Designing a minibinder against a Pseudoalteromonas DUF3806 protein

A phenylalanine on one helix of this Pseudoalteromonas DUF3806 domain-containing protein offers its ring to an incoming binder. Leucines and an isoleucine extend the nonpolar surface, with aspartates and glutamines around it. All structures and binding outcomes here come from computation, and none has been measured.

The target sequence: MTQIQQLNQLMSDSVQDAITYIENVSEQKVELNVEGLKQLDLTLDELAKEHQQSALDNKTLFTVSTMFGAFIGELFKGQRGGEWFLDDSDPAAPFIVLNYAGKSYPFASVCFEKIVNNADISVCKYFELALENKSK

The starting 80-residue minibinder: NDEDKDFEKLAERTIKMLNEAIKLLRKSPGADEEELELLRYMRSVAVFAFINPNGKDKKQYFEIFKVAEDYAEKILKKLQ

Predicted structure:
């Protein structure tokens, strides 16, 4: 597999991981759609509360952010298109973006920020603004 | 060169084993959530290392892949 194929496969597998995770926590069926995104946002709310009470370890934060970012990004890609890219400009801190229409959408990083720094972030709202591609 | 081909072979084998271990563990009754989380973490790290070799030298990447492969093999044997 090429590097691009490996990244795309990771994102695809990570969507299934995200669905499984959210279904286990919510005990509700989850699909790759806007209703599933609402459940994902609620799950991030709970993870942010958990992190504030007792800091989650870095492996957990990285894994959850990556798989939830994959869910949001694949949902966006299904509606608009785009291509996954690993930004390695800082090789000690690479991060995933979805490139679309001249913009880079760091969906995994937004999930991380919600959990760690700003629980008021709504990934549903972020997704809606990204779909408009006119954010202002 | 031969070292680059060995690296790619090890990386592909490691990622394949991690994916298989995740698949089987997820289906197992009473699956250990901490083991599953670690496998997912190692898979993401392995894929990122394969794409972005600039973050570490190749010896460090060989060690990362070997540790991940050994853990995936342990999980796969446990699930038999």
């Amino acid at each position: 597999m090429t590097q691009i194929q490996q990244l795309n496969q990771l994102m695809s597998d990570s969507v299934q991981d995200a669905i499984t995770y959210i279904e286990n926590v919510s005990e509700q069926k989850v699909e790759l759609n806007v209703e599933g995104l609402k459940q994902l946002d609620l799950t991030l709310d709970e993870l942010a509360k958990e992190h504030q009470q007792s800091a989650l370890d870095n492996k957990t934060l990285f894994t959850v952010s990556t798989m939830f970012g994959a869910f949001i990004g694949e949902l966006f890609k299904g509606q608009r298109g785009g291509e996954w890219f690993l930004d390695d400009s800082d090789p000690a801190a690479p991060f995933i973006v979805l490139n679309y229409a001249g913009k880079s959408y760091p969906f995994a990083s937004v999930c991380f920020e919600k959990i760690v720094n700003n629980a008021d972030i709504s990934v549903c709202k972020y997704f809606e603004l990204a779909l408009e591609n006119k954010s202002k | 060169n031969d070292e680059d081909k060995d690296f790619e072979k090890l990386a592909e084998r490691t990622i394949k084993m991690l994916n298989e271990a995740i698949k089987l563990l997820r289906k197992s009754p009473g699956a250990d959530e901490e083991e599953l989380e670690l496998l997912r973490y190692m898979r993401s790290v392995a894929v990122f290392a394969f794409i972005n070799p600039n973050g570490k030298d190749k010896k460090q990447y060989f060690e990362i892949f070997k540790v991940a492969e050994d853990y995936a093999e342990k999980i796969l044997k446990k699930l038999q």

That phenylalanine is the target's Phe62. The binder meets the site mainly through its second helix, with help from its first. Each candidate makes substitutions in the binder and is compared with the parent sequence, the best design so far.

What happens with Ile15→Leu, Val47→His and Ile51→Phe? Ile15 grazes the target's Gln6, Val47 rests on its Gln6 and Leu10, and Ile51 meets its Gln3, Leu7 and Leu86. Predicted affinity falls sharply, and no reliable binding arrangement emerges. A polar histidine and a bulky ring may fit poorly among the leucines, though their effects cannot be separated.

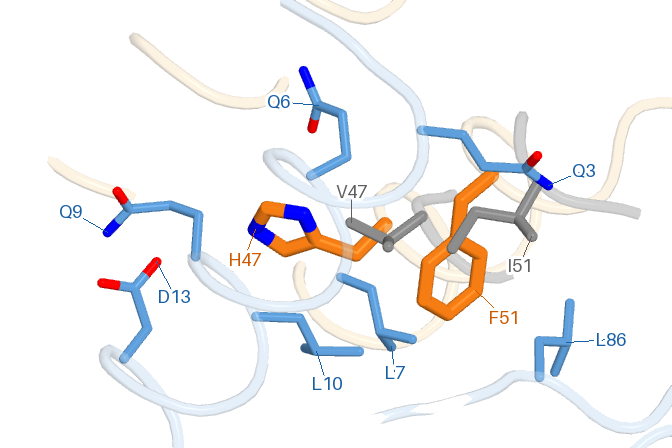
Ile51→Phe and Val47→His near the target's Gln6, Leu7, Leu10 and Leu86, with old side chains gray, new ones orange and target residues blue. Throughout, dashed lines are the polar contacts of just the one model drawn; the text follows the consensus of the predictions, so the two can differ.

How does the binder take Arg40→Leu, Arg43→Lys and Phe50→Arg? Both arginines form salt bridges with the target's Asp17, while Phe50 lies against its Gln3 and Gln6. The result is a large fall in predicted affinity, with no dependable model of the complex. Removing a positive charge beside Asp17 could contribute.

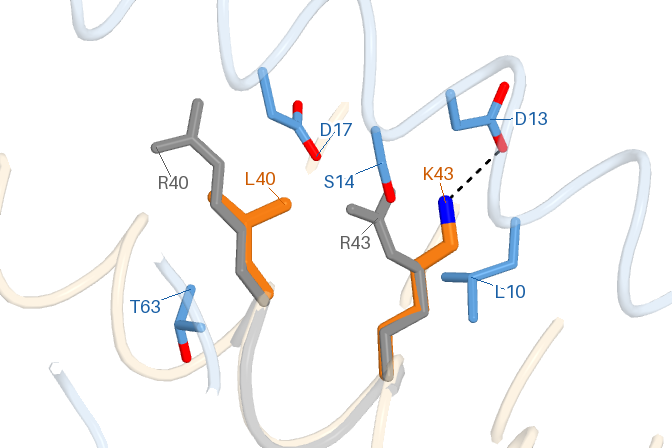
Arg43→Lys and Arg40→Leu near the target's Leu10, Asp13, Asp17 and Thr63.

What do Ile22→Lys, Phe50→Tyr and Asn52→Arg bring? On the target, Ile22 brushes Asp17, Phe50 meets Gln3 and Gln6, and Asn52 touches Asp88. Predicted affinity falls. Tyr50 keeps the old contacts, and Lys22 and Arg52 form salt bridges with Asp17 and Asp88, respectively. However, the binder's Arg43 loses its bridge to Asp17, and its Glu12 loses a hydrogen bond to the target's Met1. These losses may offset the gains.

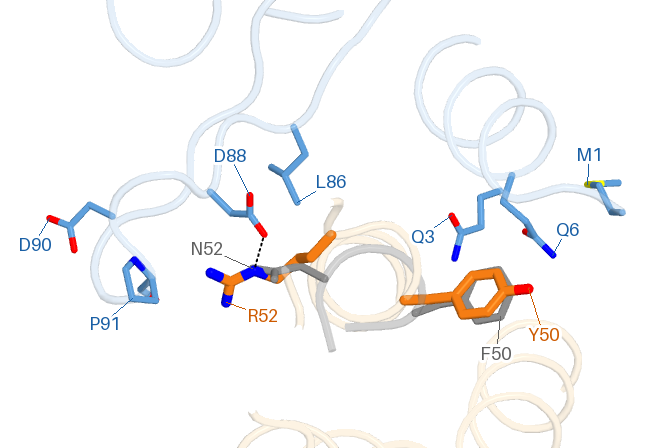
Asn52→Arg and Phe50→Tyr near the target's Gln3, Gln6, Asp88 and Pro91.

Where do Arg26→His, Tyr41→Ser and Phe50→Trp lead? Arg26 pairs with the target's Asp17 and touches its Thr20, Tyr41 covers its Lys59 and Phe62, and Phe50 sits by its Gln3 and Gln6. Predicted affinity falls steeply, leaving the binder's placement uncertain. Histidine is mostly uncharged and serine is too small to replace a ring, so both acid pairing and packing may suffer.

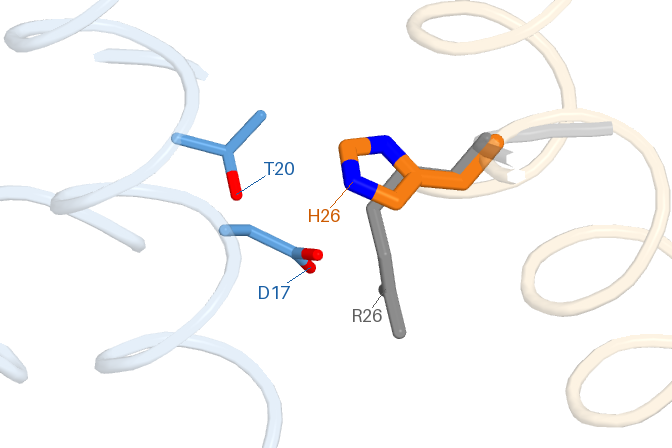
Arg26→His near the target's Asp17 and Thr20, with the variant laid onto the earlier design's pose.

What does Ser44→Ile do on its own? The small, polar serine sits against the target's Phe62. Predicted affinity rises greatly, and this candidate becomes the parent sequence. Ile44 keeps that contact and also reaches the target's Thr63 and Thr66, while the binder's Arg40 lets go of Thr63. The branched hydrocarbon probably fills space that serine left open, burying the phenylalanine ring and the threonine methyl groups.

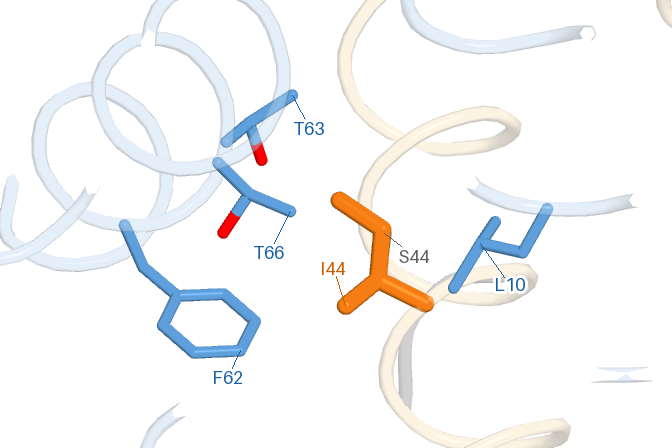
Ser44→Ile beside the target's Leu10, Phe62, Thr63 and Thr66.

And Arg40→Pro, one helical turn away? Arg40 lies against the target's Asp17 and forms a salt bridge with it. Here predicted affinity falls. Pro40 only skims Asp17 and Thr63, and the binder's Phe50 loses its backbone hydrogen bond to the target's Gln3. Proline both removes the charge and tends to distort a helix, and either could explain the decline.

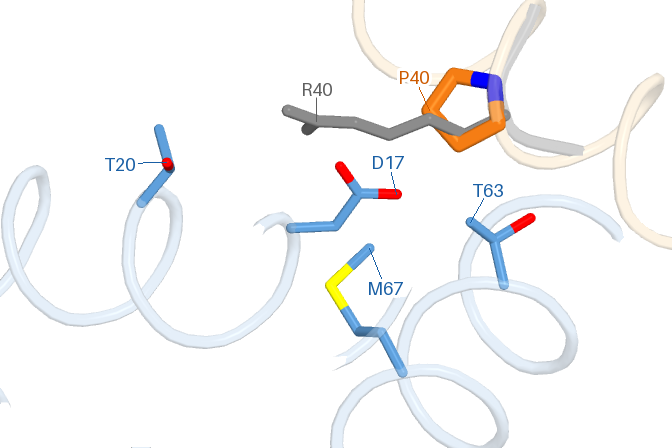
Arg40→Pro near the target's Asp17, Thr20, Thr63 and Met67.

How does Phe48→His compare? Phe48 nestles among the target's Leu10, Phe62, Leu86, Pro94 and Ile96. The substitution brings a fall in predicted affinity. His48 retains only Leu86 and Ile96, and its polar ring is probably a poor match for such greasy surroundings.

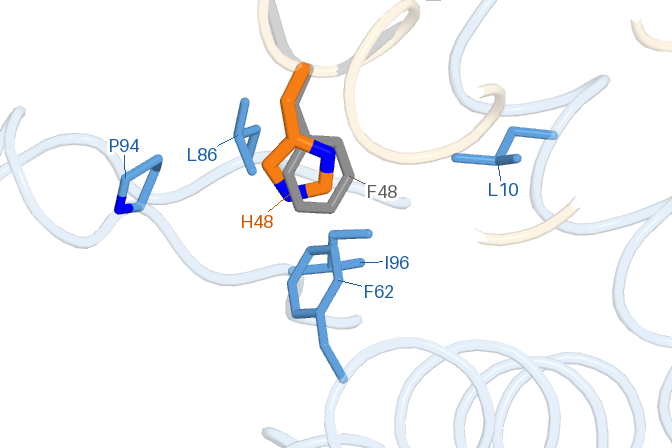
Phe48→His among the target's Leu10, Phe62, Leu86, Pro94 and Ile96.

What comes of Val47→Pro, Phe50→Asp, Ile51→Tyr and Pro53→Val? The first three old residues together cover the target's Gln3, Gln6, Leu7, Leu10 and Leu86, while Pro53 has no lasting partner. Predicted affinity falls a long way, and the modelled complex is too uncertain to read. A proline within the helix and polar groups near the leucines are both plausible causes.

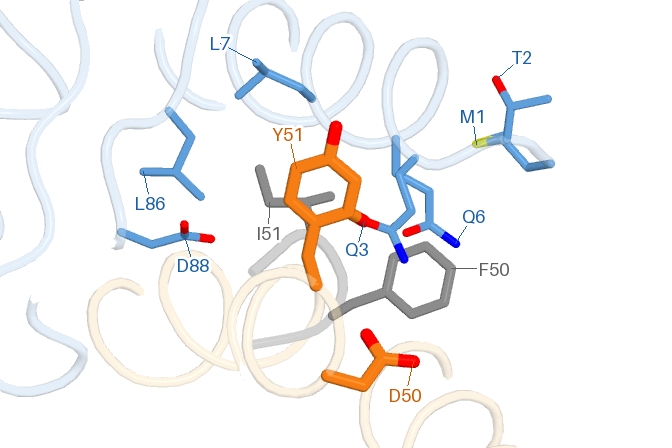
Ile51→Tyr and Phe50→Asp near the target's Gln3, Gln6, Leu7 and Leu86.

What about Phe48→Leu? This again replaces the ring lying among the target's Leu10, Phe62, Leu86, Pro94 and Ile96. Predicted affinity holds about level, and the parent sequence keeps Phe48. Leucine retains only Leu86 and Ile96, just as histidine did, so the contacts do not explain their different outcomes. Being nonpolar may matter more here than being aromatic.

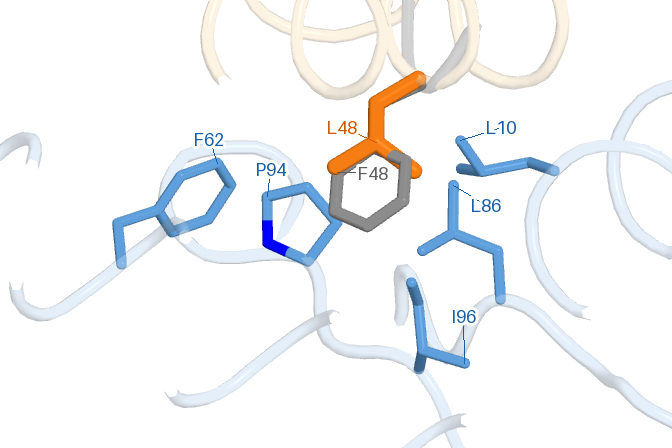
Phe48→Leu among the target's Leu10, Phe62, Leu86, Pro94 and Ile96.

How do Ile15→Asp, Glu37→Thr and Arg43→Leu fare? Ile15 lightly touches the target's Gln6, and Glu37 hydrogen-bonds to its Thr60. Arg43 lies on the target's Leu10 and now pairs with both Asp13 and Asp17. Predicted affinity falls heavily, with no trustworthy placement of the binder. Removing a positive charge and adding a negative one probably suits this acidic helix badly.

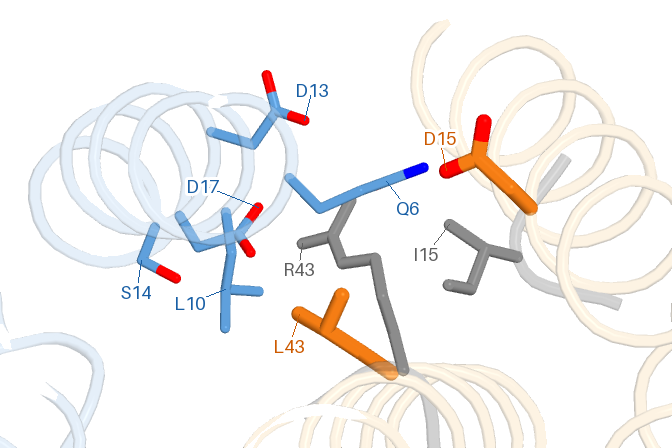
Arg43→Leu and Ile15→Asp near the target's Gln6, Leu10, Asp13 and Asp17, with the variant laid onto the earlier design's pose.

What follows from Val47→Phe, Ile51→Ala and Pro53→Leu? Val47 meets the target's Gln6 and Leu10, Ile51 meets its Gln3, Leu7 and Leu86, and Pro53 makes no consistent contact. This time predicted affinity falls. Phe47 spreads onto Ile51's former partners, Ala51 holds only Gln3, and Leu53 stays free. The binder's Arg43 also loses its bridge to the target's Asp13, and its Phe48 leaves Leu10, suggesting that the redistributed bulk unsettles neighbouring contacts.

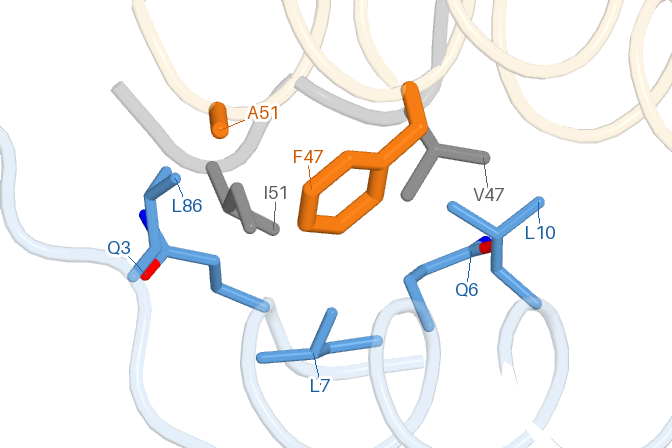
Val47→Phe and Ile51→Ala near the target's Gln3, Gln6, Leu7, Leu10 and Leu86.

What is the effect of Glu12→Asp, Arg43→Phe and Ile44→Val? On the target, Glu12 hydrogen-bonds to the Met1 backbone, Arg43 pairs with Asp13 and Asp17, and Ile44 contacts Phe62, Thr63 and Thr66. Predicted affinity falls markedly, and no clear binding mode emerges. Phenylalanine cannot form the arginine's salt bridges and valine fills less space, but neither can be singled out.

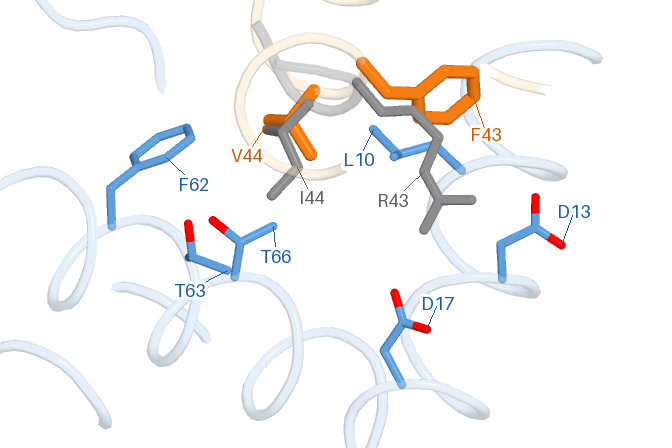
Ile44→Val and Arg43→Phe near the target's Asp13, Asp17, Phe62 and Thr66.

What happens at the margins with Glu12→Phe, Pro53→His and Lys56→Trp? Only Glu12 has a regular partner, the backbone of the target's Met1. Predicted affinity is essentially unchanged, so the parent sequence stays. Phe12 trades the hydrogen bond for packing against the target's Met1 and Gln6, His53 grazes its Gln3, and Trp56 finds no steady partner. These positions seem to contribute little, though opposing effects could cancel.

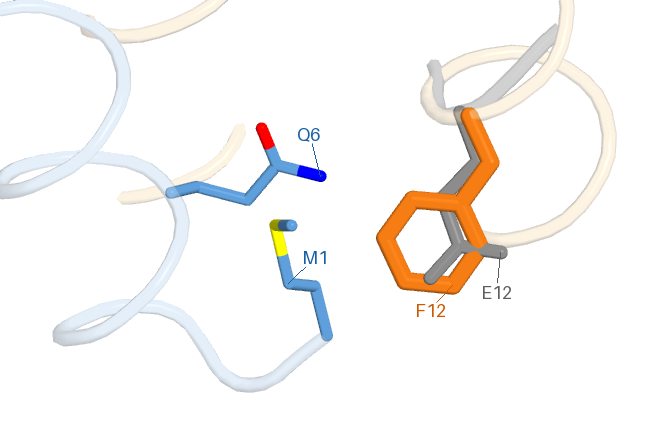
Glu12→Phe beside the target's Met1 and Gln6.

How do Asn19→Arg, Phe50→Leu and Ile51→Leu play out? Asn19 just reaches the target's Asp13, Phe50 lies on its Gln3 and Gln6, and Ile51 touches its Gln3, Leu7 and Leu86. Predicted affinity rises, and all three substitutions enter the parent sequence. Arg19 rests on the target's Gln9 and forms a salt bridge with Asp13. Leu51 keeps the same partners, and Leu50 keeps Gln6 and a backbone hydrogen bond to Gln3. The new charge pair may be responsible, although it is not tested alone and the binder's Arg43 loses its bridge to Asp17.

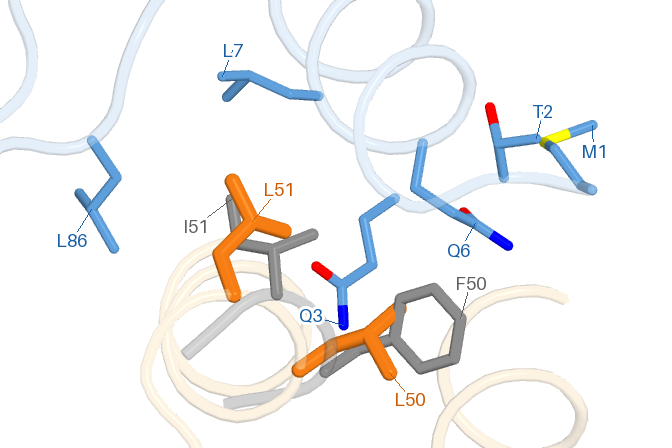
Ile51→Leu and Phe50→Leu near the target's Gln3, Gln6, Leu7 and Leu86.

What do Arg43→Tyr, Val47→Met and Asn52→Tyr change? Arg43 pairs with the target's Asp13, Val47 touches its Leu7 and Leu10, and Asn52 meets its Asp88 and hydrogen-bonds to its Pro91 backbone. For this candidate, predicted affinity falls. Tyr43 offers Asp13 a hydrogen bond in place of the salt bridge, Met47 trades Leu7 for Gln6, and Tyr52 loses the bond to Pro91. Weaker polar pairing is one possible reason.

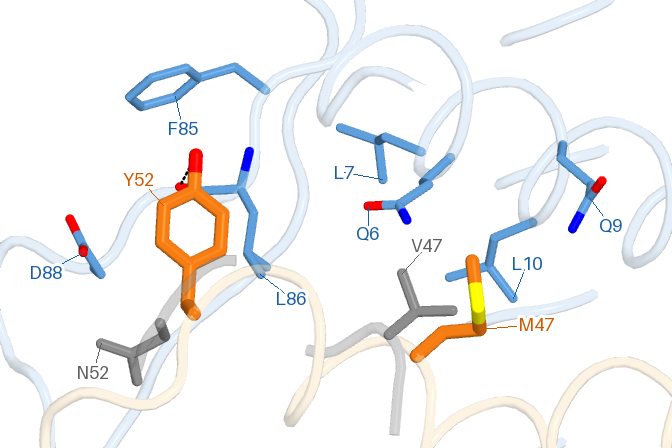
Asn52→Tyr and Val47→Met near the target's Gln6, Leu7, Leu10 and Asp88.

Where do Lys16→Ser, Ile22→Lys, Arg26→Lys and Ser28→Gln take the design? Ile22 brushes the target's Asp17, Arg26 forms a salt bridge with it, and the other two have no stable target contact. Predicted affinity rises, and all four substitutions are kept. Both new lysines pair with Asp17, while Ser16 and Gln28 remain unengaged. The binder's Arg40 and Phe48 also regain the target's Thr63 and Pro94, respectively. Extra charge near Asp17 may help, but Lys22 made the same bridge in an earlier candidate that fared worse, so context appears to matter.

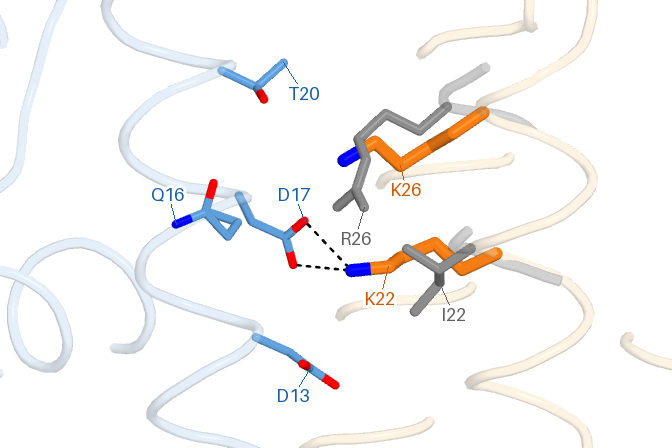
Arg26→Lys and Ile22→Lys near the target's Asp13, Gln16, Asp17 and Thr20.

That candidate is the best overall, with predicted affinity far above the start and a confidently modelled interface.

Its sequence: NDEDKDFEKLAERTISMLREAKKLLKKQPGADEEELELLRYMRIVAVFALLNPNGKDKKQYFEIFKVAEDYAEKILKKLQ

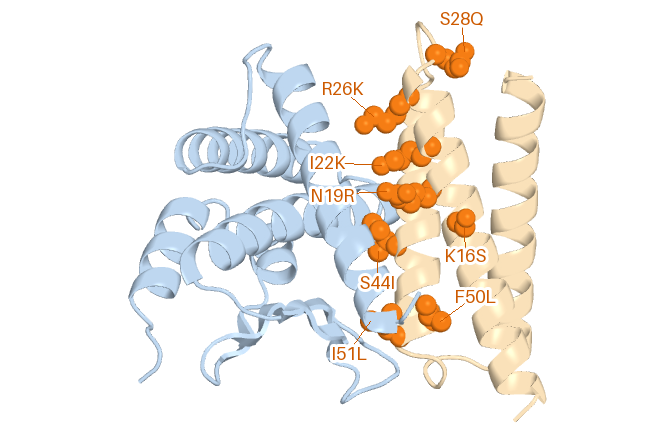
The final complex, with the target pale blue, the binder pale orange and side chains that differ from the start as orange spheres.

For this target, the predictions favor a nonpolar helix face bordered by positive charge. The clearest preference is isoleucine over serine at binder position 44, against the target's Phe62, Thr63 and Thr66. Position 48 suits phenylalanine or leucine beside the target's Leu86 and Ile96. With less direct support, medium-sized aliphatic side chains suit positions 47, 50 and 51 along the target's first helix, and Tyr41 covers its Lys59 and Phe62.

Along the acidic edge, the favored design sets Arg19 and Arg43 against the target's Asp13, and Lys22, Lys26 and Arg40 against its Asp17. The binder's Glu37 and Asn52 add hydrogen bonds at either end. The predictions argue against histidine at 48, proline within the contact helix and, more tentatively, replacing Arg43 or putting large rings at 47 and 51. They also suggest judging each new salt bridge together with the contacts lost around it.